# Shaping a minibinder for a DUF2794 protein

A tyrosine sits on a strand of this target, near a helix, offering a binder both an aromatic ring to lean against and backbone groups for hydrogen bonds. The target is a DUF2794 domain-containing protein from Alphaproteobacteria, and its partner is a 67-residue minibinder.

Target sequence: MLSGGGGGQAGGPGGTIVAFPSRQPDQVGFSREELSRILDTYGRMVSAGQWRDYAMDFTRDFASFAAFKRTAERPQARIEKRPSLRSRQGMWTLYGEHGQVLKRGHDLAGVLAPIERRLVKVVTG

Starting binder: GKTYTLDLRKQLDRIIFRNFFRNQLAVFIPYPDDPNRYEMTPPGKAGDLTAEEFFEIFYEKFGKFFQ

Folding the sequences together gives this model.
């Protein structure tokens, strides 16, 4: 890990830049609408005490959002977007805690349904 | 693009730092007077979103849930 050094500016940024190559040409990512929906569901699970952390990965082949009950545990759920599957089973996959496919489809809202059903049970039950 | 100040004493800011760092979505410059503070310039891109948009959405959605 790179450490920052002293600079000439008080209260402002300075010192050694901690940086890597800043761009990758062809990463799969989430659209604004997609990310907003994932985060709305995630936020409600956080409010219900079910999740406390997350990790995202963006690669040439897929984008992934993983939710955790606690940092450094196995993910409780992982949402994966693979555009290469768009013309087949659909580009969205929801994985469960043990890596099993819980839902796959073309529609993000449909793939989030197992999480939404869990949330309803926790909040009402 | 825009620059943002992260304070690693805040849980949301640590999570943003970790995720942007591992995915190479930003340049980080530490503050000389405070080892917990960084200036983040998100020049990266992920699909349809810039890293700036990513950060804004996360802060909007999660800023009230993490401390």
């Amino acid at each position: 890990m790179l450490s920052g050094g002293g600079g000439g500016q008080a209260g402002g940024p300075g010192g050694t830049i901690v940086a890597f190559p800043s761009r990758q040409p062809d990463q799969v990512g989430f659209s604004r609408e997609e990310l907003s929906r994932i985060l709305d569901t995630y936020g409600r699970m956080v409010s219900a005490g079910q999740w406390r952390d997350y990790a995202m990965d963006f690669t040439r082949d897929f984008a992934s959002f993983a939710a955790f009950k606690r940092t450094a545990e196995r993910p409780q759920a992982r949402i994966e977007k693979r555009p290469s599957l768009r013309s087949r089973q659909g580009m969205w996959t929801l994985y469960g805690e043990h890596g099993q496919v819980l839902k796959r489809g073309h529609d993000l809202a449909g793939v989030l349904a197992p999480i939404e059903r869990r949330l309803v049970k926790v909040v009402t039950g | 693009g825009k620059t943002y100040t992260l304070d690693l004493r805040k849980q949301l800011d640590r999570i943003i730092f970790r995720n942007f760092f591992r995915n190479q979505l930003a340049v980080f410059i530490p503050y000389p007077d405070d080892p917990n503070r960084y200036e983040m310039t998100p020049p990266g891109k992920a699909g349809d979103l810039t890293a700036e948009e990513f950060f804004e959405i996360f802060y909007e959605k999660f800023g009230k849930f993490f401390q």

All structures here are predictions, and every change in binding is computed from them rather than measured. Each variant makes substitutions in the current lead, the best binder so far, and is compared with it.

## G44L

Predicted affinity decreases with G44L, in a binder loop. Neither version can be placed reliably on the target, so contacts offer no explanation. The starting binder remains the current lead.

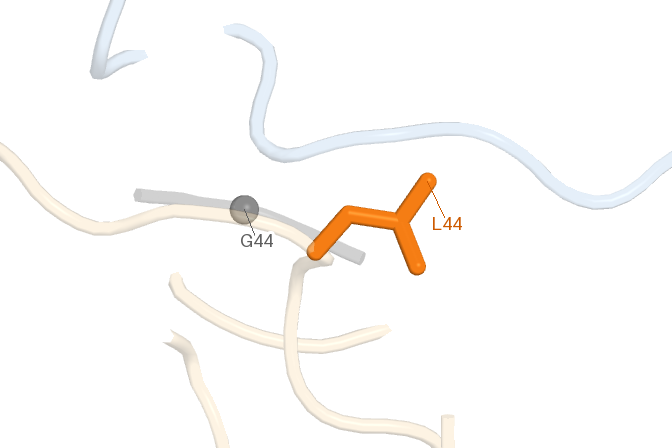
G44L, with the old residue in gray and the new in orange; target residues, blue in other close-ups, are too distant to appear. Each close-up shows one of several predicted models, with close polar atoms joined by dashes; only those that persist from model to model count as bonds in the text.

## F58I

F58I, in the binder's second helix, brings a large increase in predicted affinity and is carried forward. The binder now adopts a credible position, with I58 just brushing target L39 and Y54. Since that contact is so light, the benefit may come from removing a ring that obstructs docking.

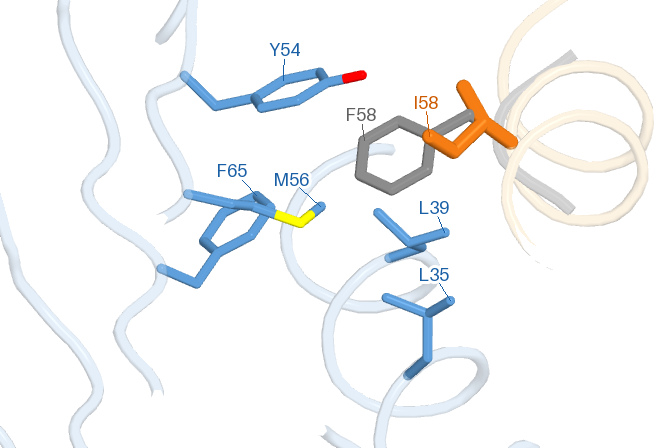
Binder F58I among target L35, L39, Y54, M56 and F65.

## P43V

The predicted effect of P43V is positive, and it joins the current lead. The loop proline rests against target P21, whereas valine has no consistent partner. The contacts do not account for the gain.

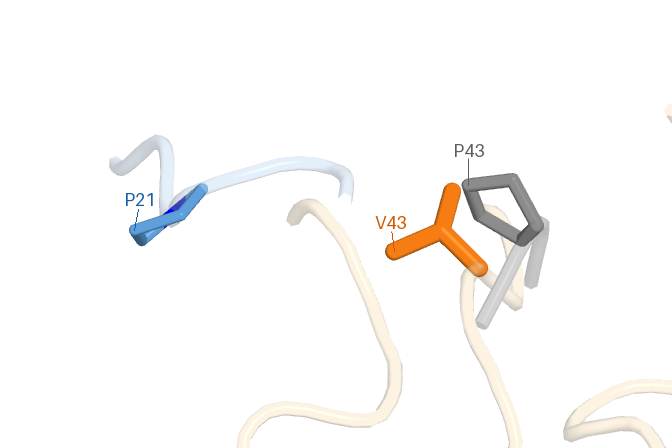
P43V beside target P21.

## N19Y/F65Q/F66M

Predicted affinity decreases sharply with N19Y/F65Q/F66M, and the binder's placement becomes uncertain. In the current lead, first-helix N19 hydrogen-bonds to the backbone of target Y54 and M56. On the second helix, F65 grazes target S47 and F66 has no lasting contact. Tyrosine may be too bulky beside the target strand, but its effect cannot be separated from the others.

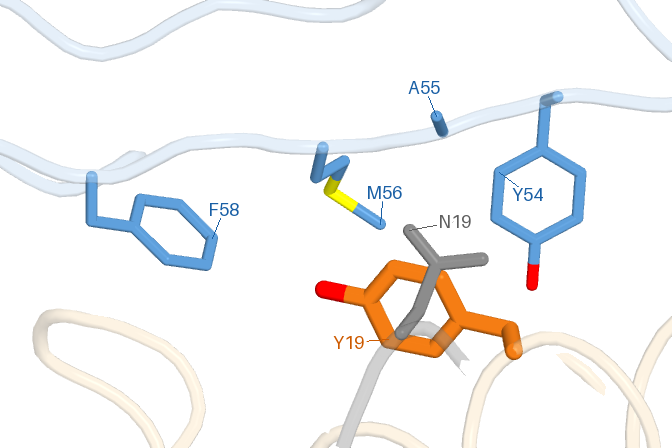
N19Y with target Y54, A55, M56 and F58.

## A46E

A46E has a strongly negative predicted effect. The loop glutamate keeps alanine's contact with target F58, adds one with G29 and hydrogen-bonds to the F30 backbone. Meanwhile, binder R22 loses its hydrogen bond to the target M56 backbone. That loss, or the cost of drawing a carboxylate out of water, may outweigh the added contacts.

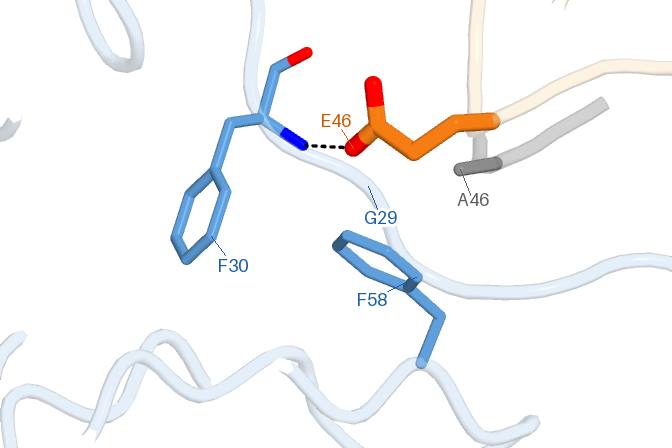
A46E near target G29, F30 and F58.

## R18Y/L25S/I57Q

With R18Y/L25S/I57Q, predicted affinity decreases steeply and no reliable docked arrangement remains. Beforehand, binder R18 forms a salt bridge with target D53, L25 skims target F58, and I57 lies against target R32 and L35. Giving up a charge and two hydrophobic side chains is plausibly costly, though no single substitution can be blamed.

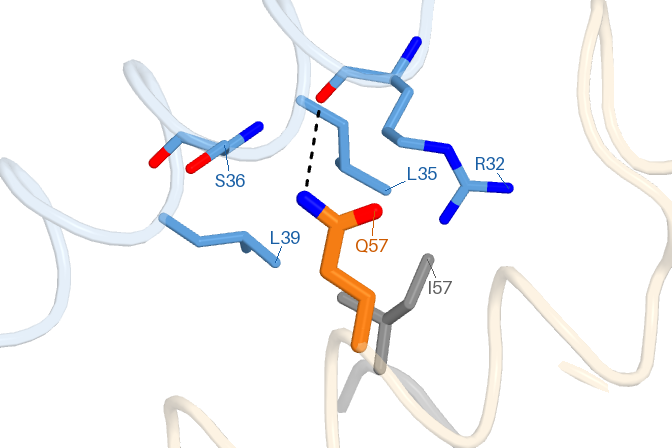
I57Q with target R32, L35, S36 and L39.

## F54I/F65V

Predicted affinity increases with F54I/F65V, and both second-helix substitutions are kept. Binder F54 reaches target L35, M56 and F58, while isoleucine retains only L35. Valine gives up the faint contact between binder F65 and target S47, and binder N19 gains one with target A55. Smaller side chains may let the helices settle better, although their separate contributions are unknown.

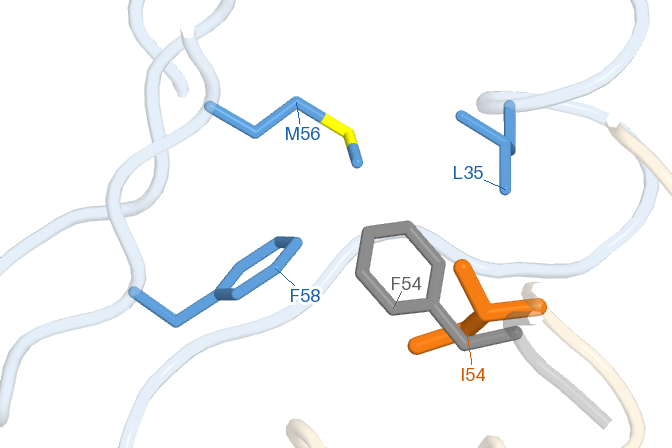
Binder F54I with target L35, M56 and F58.

## F21L/I29K/F62L

F21L/I29K/F62L has a positive predicted effect and becomes the current lead. On the second helix, L62 keeps phenylalanine's contacts with target L39 and Y42 but drops G43. Binder L21 newly brushes target V18, and position 29 trades light contact with target G14 and G15 for T16. Binder K61 loses a hydrogen bond to target S36. Reduced bulk may again help, but the contacts reveal no clear cause.

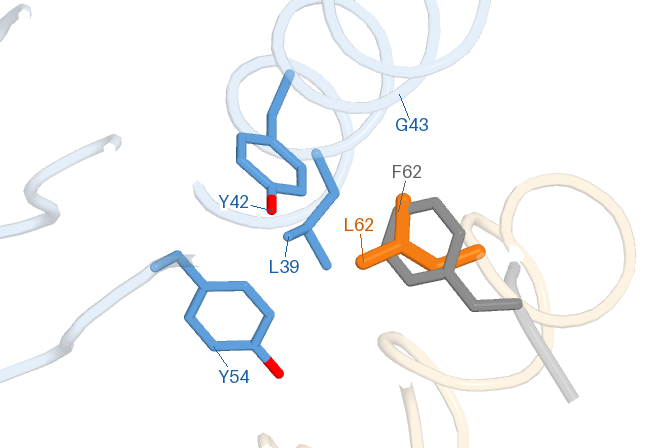
F62L among target L39, Y42, G43 and Y54.

## N19V

Predicted affinity is essentially unchanged by N19V, so asparagine stays. Valine cannot make its hydrogen bonds to the target backbone, but fits against Y54 and M56. Binder R18 gains a hydrogen bond to the target Y54 backbone, and binder I58 reaches M56, which may together compensate.

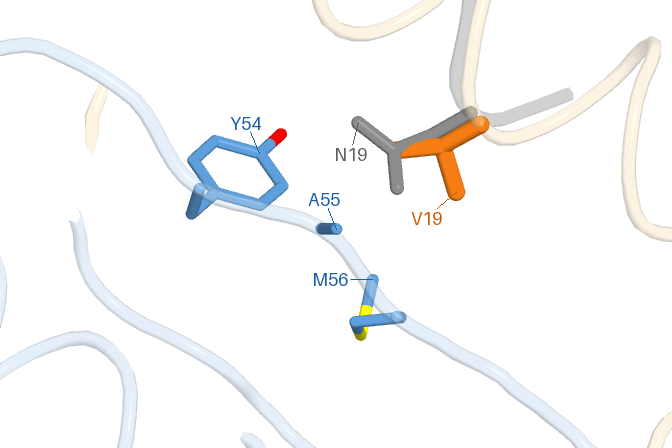
N19V alongside target Y54, A55 and M56.

## I15V/K61R

The predicted effect of I15V/K61R is neutral, and neither substitution is kept. First-helix V15 still meets target Y54 but no longer D53. R61 packs less against target D40 than lysine does, yet preserves the salt bridge to it and the contacts with S36 and L39. Both conservative changes appear to retain the useful chemistry.

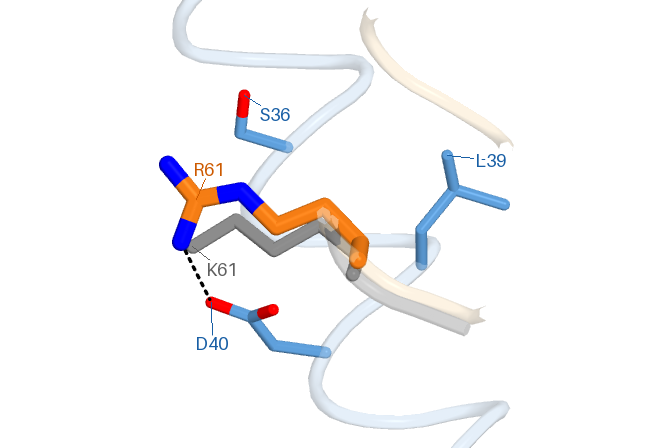
K61R facing target S36, L39 and D40.

## F28L

F28L leaves predicted affinity about level and is set aside. On the binder's second strand, phenylalanine only grazes target T16 and I17, and leucine makes no persistent contact. This suggests the position contributes little to the interface.

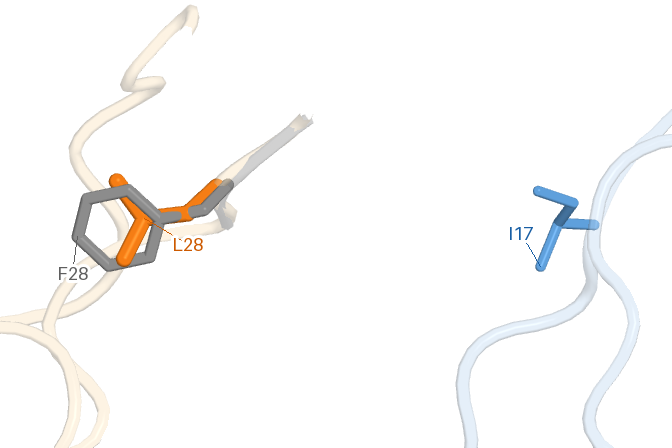
F28L near target I17.

## L12I/N23S/A46K

Predicted affinity barely moves with L12I/N23S/A46K, so the current lead stands. Binder position 12 skims target Y54 either way. S23 stays against target F58 but loses asparagine's hydrogen bonds to the M56 and F58 backbone, while binder N19 and L25 lose contact with target A55 and F58, respectively.

Binder K46 keeps its F58 contact and adds a hydrogen bond to target Q27. Its tolerance here hints that the trouble with A46E is negative charge more than size.

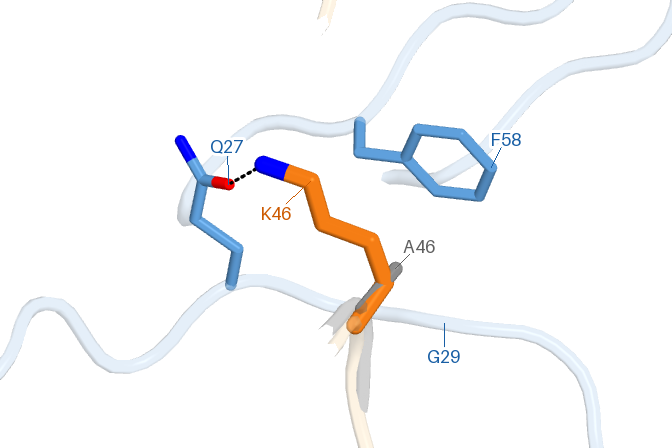
A46K with target Q27, G29 and F58.

## N23L

N23L makes little difference to predicted affinity and is not adopted. Leucine exchanges hydrogen bonds to the backbone of target M56 and F58 for packing against both residues. The contacts of binder N19 with target A55 and binder L25 with target F58 again disappear. Hydrophobic contact may offset these losses.

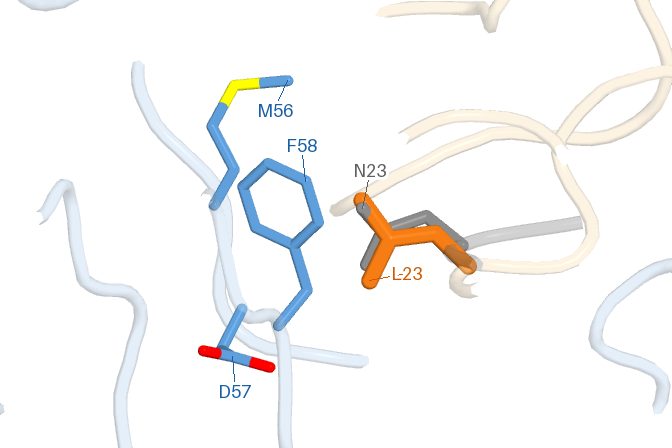
N23L along target M56, D57 and F58.

## R22M

For R22M, the predicted effect is negligible, and arginine remains. Methionine forfeits the salt bridge with target D57 and finds no regular partner. New contacts elsewhere may balance this: binder R18 hydrogen-bonds to the target Y54 backbone, binder Q24 to target S22, and binder P30 meets target I17.

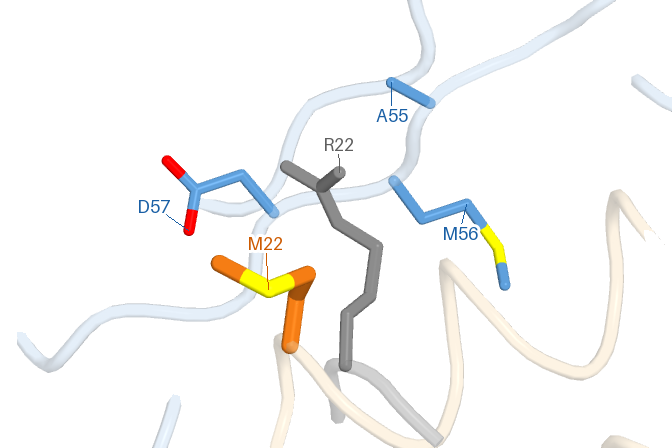
R22M with target A55, M56 and D57.

## I57Q/I58V/L62R

Predicted affinity decreases with I57Q/I58V/L62R, and the binder shifts on the target. Q57 keeps target L35 but loses R32, while V58 still touches target L39. R62 also holds L39, but leaves Y42 and forms a hydrogen bond with S36 and a salt bridge with D40. Binder K61 loses its own bridge to D40, so the variant may be sacrificing hydrophobic packing merely to swap one ion pair for another.

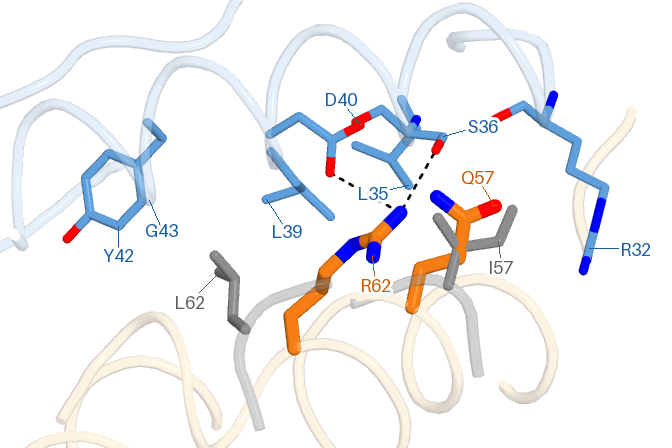
I57Q and L62R along target R32, L35, S36, L39, D40 and Y42.

## F28V/E53N/I57M

Predicted affinity holds steady with F28V/E53N/I57M, which is not retained. V28 loses the light contact with target T16 and I17, and N53 only brushes target R32, glutamate's salt-bridge partner. M57 keeps target R32 and L35 and adds S36.

Elsewhere, binder L62 loses target L39, binder L49 gains L35, and binder R18 and K61 gain hydrogen bonds to the Y54 backbone and S36, respectively. The gains and losses may simply cancel.

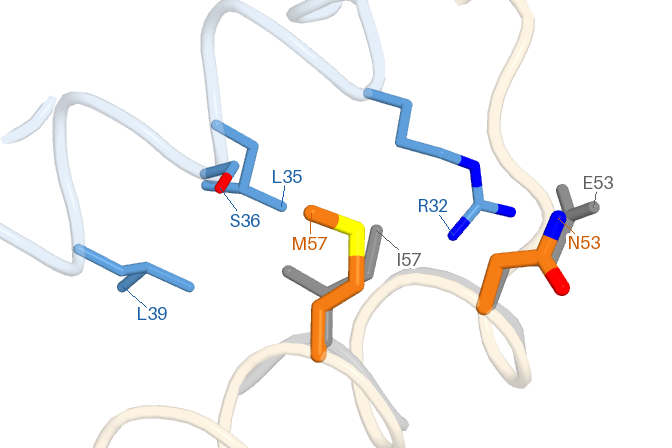
I57M and E53N with target R32, L35, S36 and L39.

## What this target wants from a binder

The best design carries F21L/I29K/P43V/F54I/F58I/F62L/F65V, and its predicted affinity is far above that of the start.

Final binder: GKTYTLDLRKQLDRIIFRNFLRNQLAVFKPYPDDPNRYEMTPVGKAGDLTAEEIFEIIYEKLGKVFQ

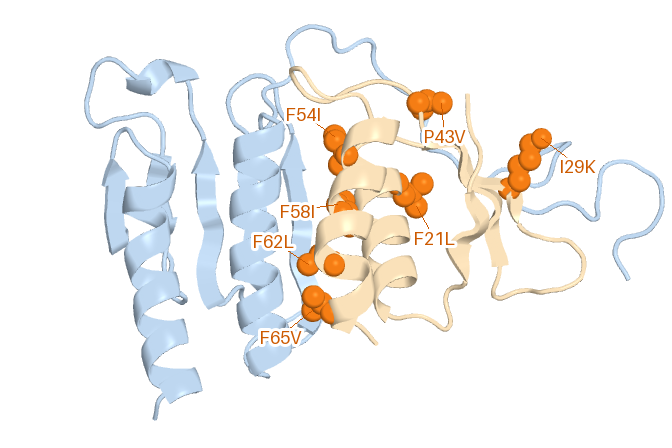
The final complex, with the target in pale blue, the binder in pale orange and the substituted side chains as orange spheres.

Against the target helix, the predictions favor medium-sized aliphatic side chains. Binder I54, I57, I58 and L62 cover target L35, L39 and Y42, while V65 and F66 extend the patch to V46 in the final model. Replacing phenylalanine helps on its own at binder position 58, and within combinations at 54, 62 and 65. Binder E53 and K61 flank the patch, pairing with target R32 and D40.

Along the target strand, binder I15 rests on Y54, N19 and N23 hydrogen-bond to the backbone, and R18 and R22 pair with target D53 and D57. The predictions are more permissive here, accepting valine at 19, leucine at 23 or methionine at 22 individually. From the binder's loops, L25 and A46 cover target F58. Valine is preferred to proline at binder position 43, for reasons that remain unclear.

The predictions disfavor glutamate at binder position 46 and, in the starting design, leucine at 44. Tyrosine at 18 or 19, glutamine at 57 and arginine at 62 also deserve caution, though they appear only in combinations. Overall, modelled binding seems to reward a comfortable fit more than extra contacts.